Designing a minibinder against L-2-amino-thiazoline-4-carboxylic acid hydrolase

The binder covered a surface made mostly of loops, with exposed backbone, a proline, a tyrosine and several lysines, bordered by a short stretch of helix. The target was L-2-amino-thiazoline-4-carboxylic acid hydrolase from Eubacteriales, possibly just one domain of it, and the 63-residue binder met it mainly through its first and third helices. All structures and binding outcomes here were computer predictions, and none was measured.

Target sequence: MPSVEKFKESLTQFQVEDNIIKSINSGYEELVSSSPKKQKAAYFKQAIDIMDDNIPLDKSREILEWNACCKGGAREKASIAFRNENKELSLEEKLKKITKVPNMGKPLLNKDGTITIHAVEYWDGDRFACACSNFNKLKRDYPVSKNYCFCCGGHFKYHYEIMLGLTLKVKEVISSPLDSEGKNSCVFLFEVV

Starting binder: MTPEQVKLMLDFAAYDFAHLFGIEVDEDFTFEDLLEKLPSEFYDELREELEFEAELFENFLNN

Each variant was made from the working design, the best so far, and compared with it. Changes always refer to binder residues.

The first change was E55R, in helix 3, where the glutamate hydrogen-bonded to target Y122 and formed a salt bridge with K137. The variant ranked worse. Arginine still touched Y122, but lost the hydrogen bond and put a positive charge near K137, probably turning attraction into repulsion. Binder D16 also lost contact with target C69 and its bond to C70.

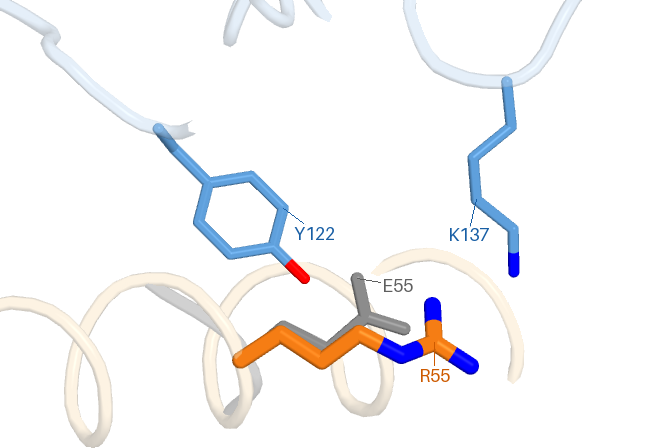
E55R beside target Y122 and K137, with the old side chain gray, the new one orange and target residues blue. Here and below, any dashes link polar atoms that lie close in one sampled model; the text counts only contacts that most of the models share.

F60D replaced a ring near the end of helix 3 that lay against target K100, V101 and P102. Predicted binding was reduced. Aspartate touched P102 and N103 and hydrogen-bonded to the N103 backbone, which in this setting apparently did not make up for the ring. The bond from binder D16 to target C70 disappeared again.

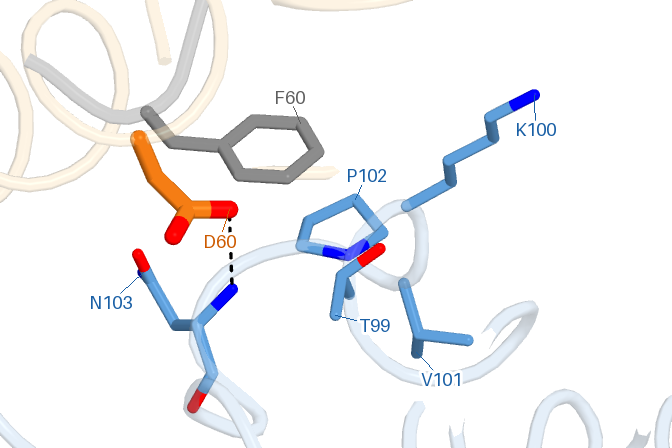
F60D with target residues T99 to N103.

In helix 1, H19Y replaced a histidine that touched target C69 and hydrogen-bonded to the backbone of M1 and N67. The change was predicted to be tolerated. Tyrosine exchanged those contacts for one with target K6, suggesting that the histidine's bonds were dispensable. It was not kept.

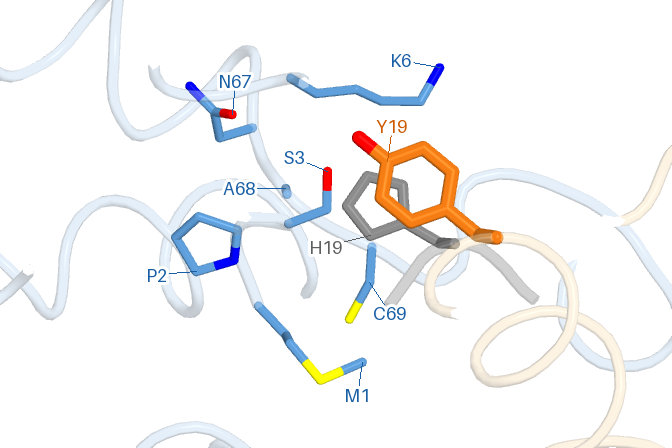
H19Y with target M1 to S3, K6 and N67 to C69.

D28E and E55D came together. Loop residue D28 formed a salt bridge with target K77, while E55 engaged Y122 and K137. The modelled interaction got weaker. Both salt bridges survived, but the shorter D55 no longer hydrogen-bonded to Y122. That loss, shared with E55R, was a plausible cause, although D28E could have contributed.

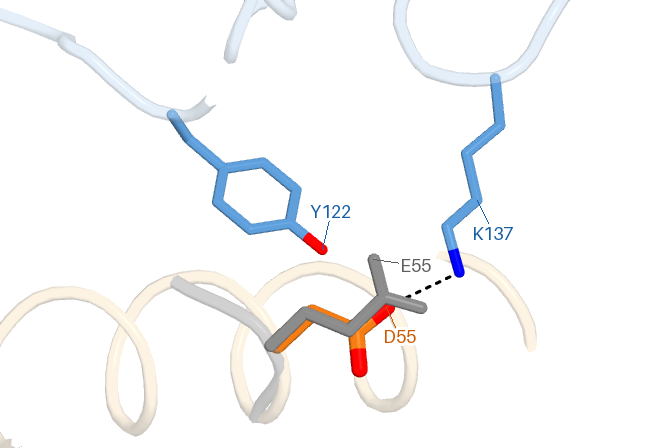
E55D beside target Y122 and K137.

E45D shortened a helix 3 glutamate that paired with target K40. This variant ranked lower. The aspartate had no lasting contact with the target, so the same charge on a shorter side chain probably could not reach the lysine.

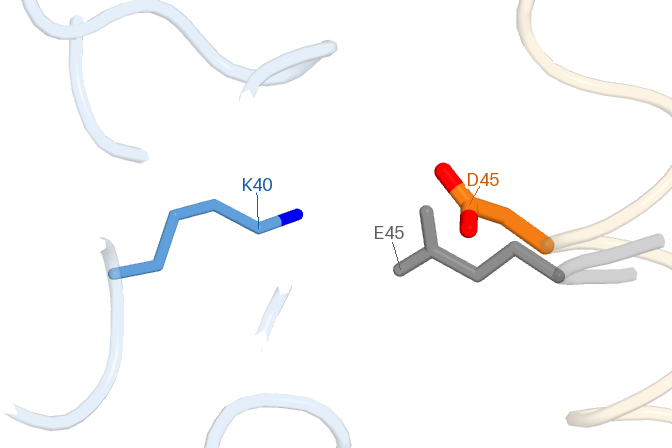
E45D and target K40.

D16A and F21S altered helix 1. D16 sat against target M1, C69 and C70 and hydrogen-bonded to the C70 backbone, whereas F21 only grazed S33. The pair was predicted to be severely damaging, and the binder could not be placed reliably on the target. Losing the aspartate's contacts or the ring's support for the binder's fold might have been responsible, but the two could not be separated.

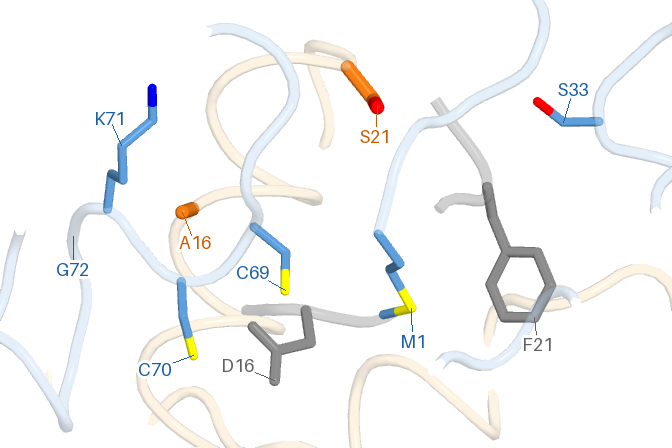
D16A and F21S laid onto the earlier design's pose, with target M1, S33 and C69 to G72.

F12L changed a helix 1 ring that rested on A74, R75 and A78 of the target helix. Predicted binding was reduced. Leucine kept A74 and R75 but missed A78, perhaps leaving this patch less well covered when nothing else changed.

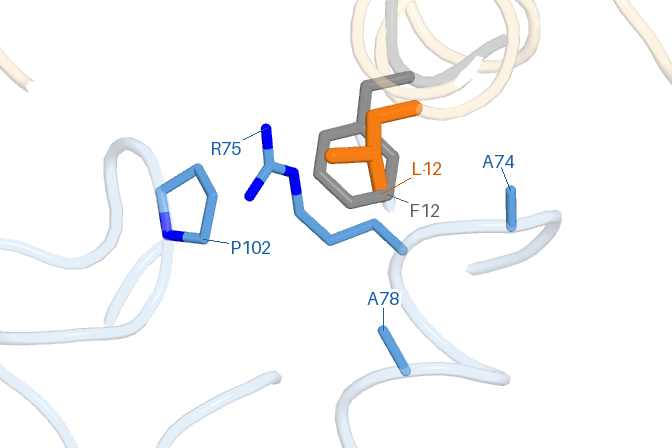
F12L with target A74, R75, A78 and P102.

F60Y added a hydroxyl to the ring lying along target K100 to P102. It ranked far worse. Tyrosine retained those contacts and even gained a hydrogen bond to the K100 backbone, so the contacts did not explain the drop.

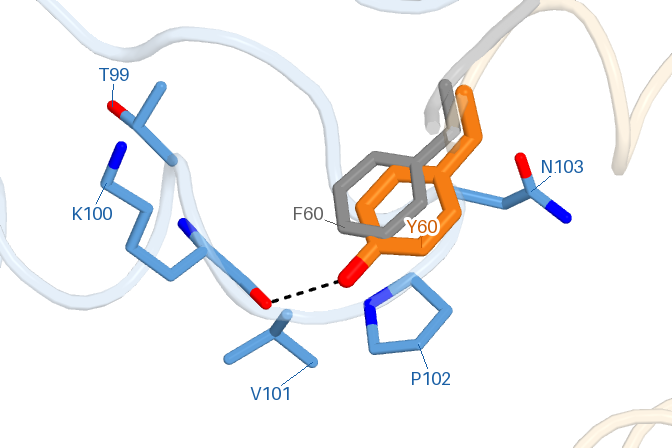
F60Y with target residues T99 to N103.

F60Y was then combined with N59D, which replaced an asparagine that touched target Y122 and hydrogen-bonded to the E121 backbone. The modelled interaction was weaker than in the working design, though the drop was smaller than with F60Y alone. Y60 made the same contacts as before, while D59 stayed on Y122 without the backbone bond. Why the penalty eased was unclear.

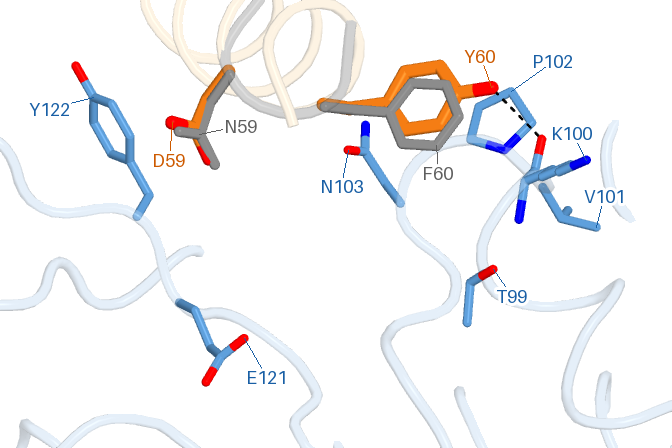
F60Y and N59D with target T99 to N103, E121 and Y122.

F57W enlarged a helix 3 ring that leaned on target P102. The change was predicted to be advantageous, and this variant became the working design. Tryptophan had the same partner. Aromatic faces stack well on proline, and the broader indole probably covered it more fully.

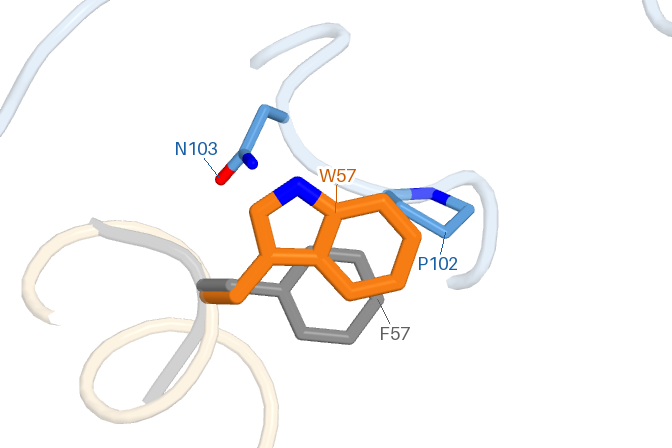
F57W beside target P102 and N103.

The next variant combined D16E, E24D, F42M and N59D. D16 lay against target M1, C69 and C70, bonding to the last of these, and loop residue E24 had no lasting partner. F42, in helix 3, touched target S33 and S34, and N59 now touched only Y122. Predicted binding was essentially unchanged. E16 kept its neighbours without the hydrogen bond, D24 stayed free, M42 retained only S34, and D59 remained on Y122. The bond to C70 therefore seemed expendable, unless opposing effects had cancelled. None of these changes was carried forward.

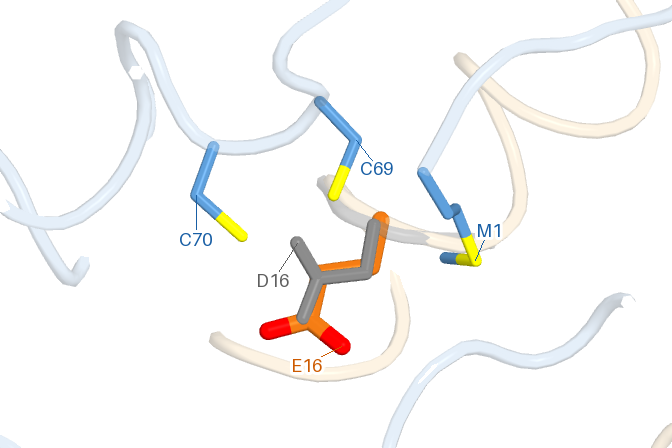
D16E with target M1, C69 and C70.

F60L put a branched aliphatic side chain in place of the ring on target K100 to P102. The modelled interaction got much weaker. Leucine touched only N103, and binder F52 lost target A129. It may have forfeited the ring's contacts without offering the hydrogen bond that aspartate could make.

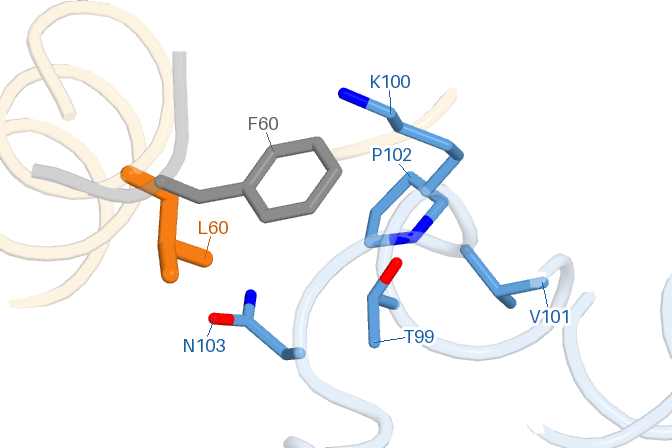
F60L with target residues T99 to N103.

L20E and L56E charged two leucines. L20, in helix 1, touched target M1 and S133 and bonded through its backbone to S33, while L56, in helix 3, rested on Y122. The variant ranked far lower. E20 gained a salt bridge with target K40 and a hydrogen bond to S133, but binder E49 lost its own bond to S133, and E56 left Y122 for N103. Lost nonpolar contact and the cost of partly burying charges probably outweighed the new bonds, though neither change was tested alone.

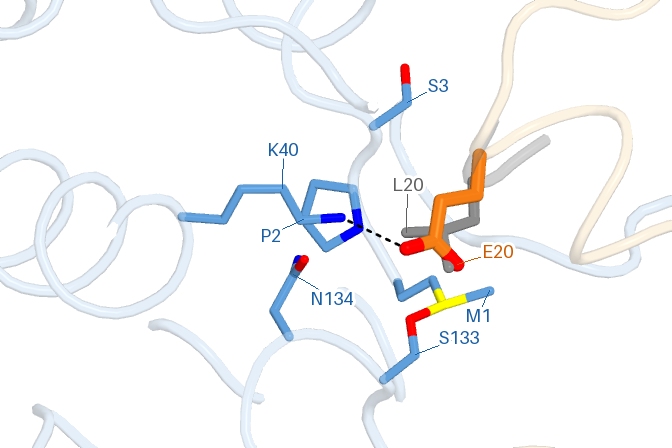
L20E with target M1 to S3, K40, S133 and N134.

F60D was tried again, now alongside W57, removing the same ring from target K100 to P102. This time it was predicted to be tolerated. Aspartate touched N103 and bonded to its backbone. The tryptophan on target P102 may have made the ring at position 60 less necessary. The working design kept F60.

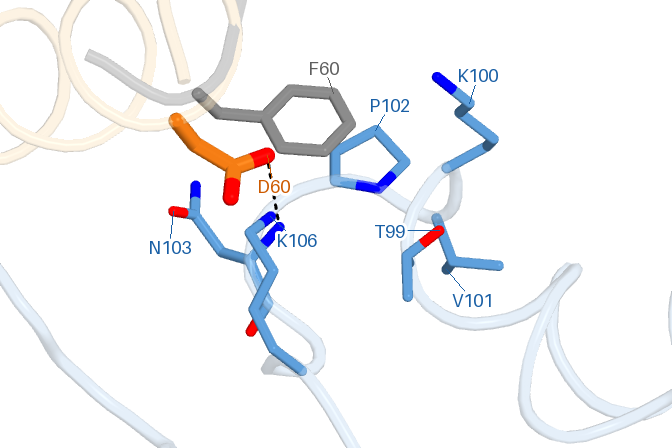
F60D with target T99 to N103 and K106.

F12V and F42L shrank two rings, the first on target A74, R75 and A78 and the second on S33 and S34. Predicted binding was improved, and both changes entered the working design. Valine missed A78, as leucine had, and L42 only brushed S34. However, binder L8 now reached target A74, and binder F21 settled against S33 and S34. The smaller side chains may have let their neighbours fit more closely, but neither could be credited alone.

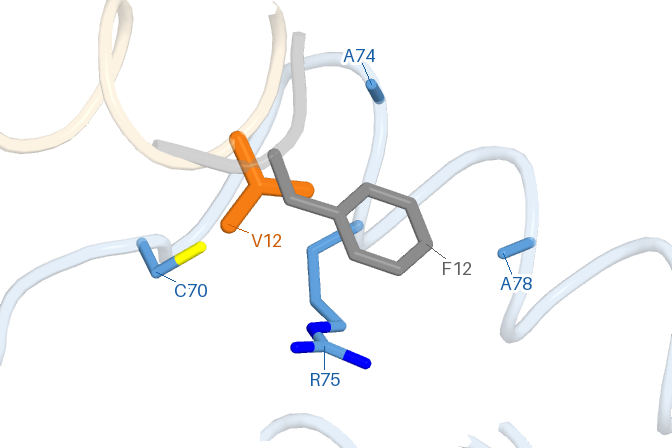
F12V with target C70, A74, R75 and A78.

L8F, H19E, N59Y and F60D were made together. L8 touched target A74, H19 engaged M1, N67 and C69, N59 contacted E121 and Y122, and F60 lay along K100 to P102. The variant ranked higher and became the working design. F8 spanned target A74, R75 and A78, the patch once covered by binder F12. E19 hydrogen-bonded to the target C70 backbone as D16 gave up that bond, and both D16 and L20 left target M1. Y59 spread over target E121, Y122 and W123, while D60 bonded to the backbone of N103, which W57 now touched too. The added aromatic contact was a plausible source of the gain, but no single change was isolated.

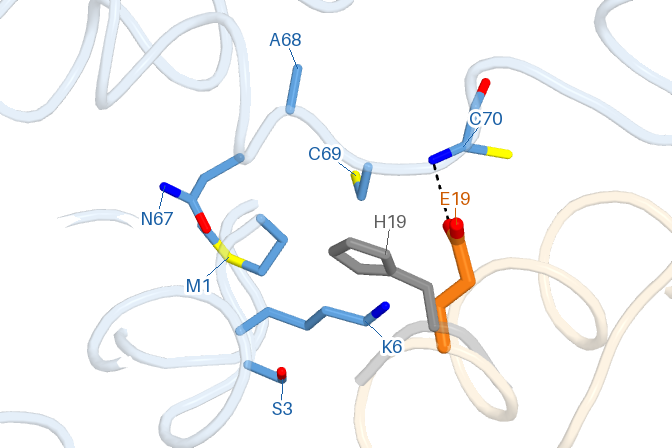
H19E with target M1, S3, K6, N67 to C70.

That variant was the best overall, ranking far better than the start with a confidently predicted interface. It carried L8F, F12V, H19E, F42L, F57W, N59Y and F60D.

Final binder: MTPEQVKFMLDVAAYDFAELFGIEVDEDFTFEDLLEKLPSELYDELREELEFEAELWEYDLNN

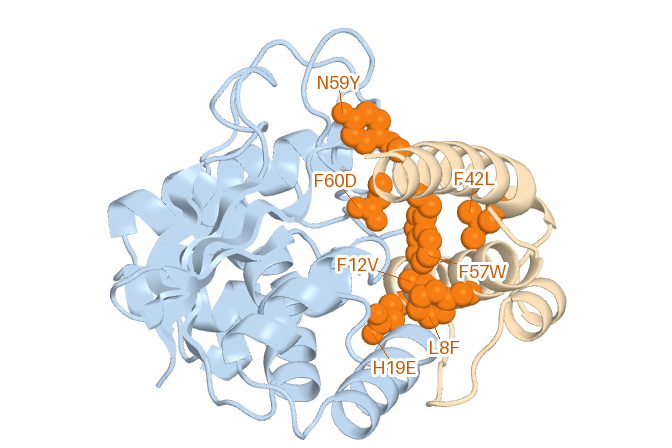
The final complex, with the target pale blue, the binder pale orange and side chains that differ from the start as orange spheres.

Taken together, the predictions favored aromatic cover on three target patches: phenylalanine at binder position 8 or 12 over A74 to A78, tryptophan at 57 on P102, and F52 and Y59 around Y122. Only the tryptophan's benefit was shown by a single change, while F52 was never varied. They also favored full-length glutamate at 55 for target Y122, glutamate over aspartate at 45 while it paired with target K40, and an acidic side chain at 16 or 19 by the C70 backbone. Position 60 suited phenylalanine, or aspartate once W57 was present. The choices to avoid were tyrosine or leucine at 60, arginine at 55, charging both L20 and L56, and stripping D16 and F21 together.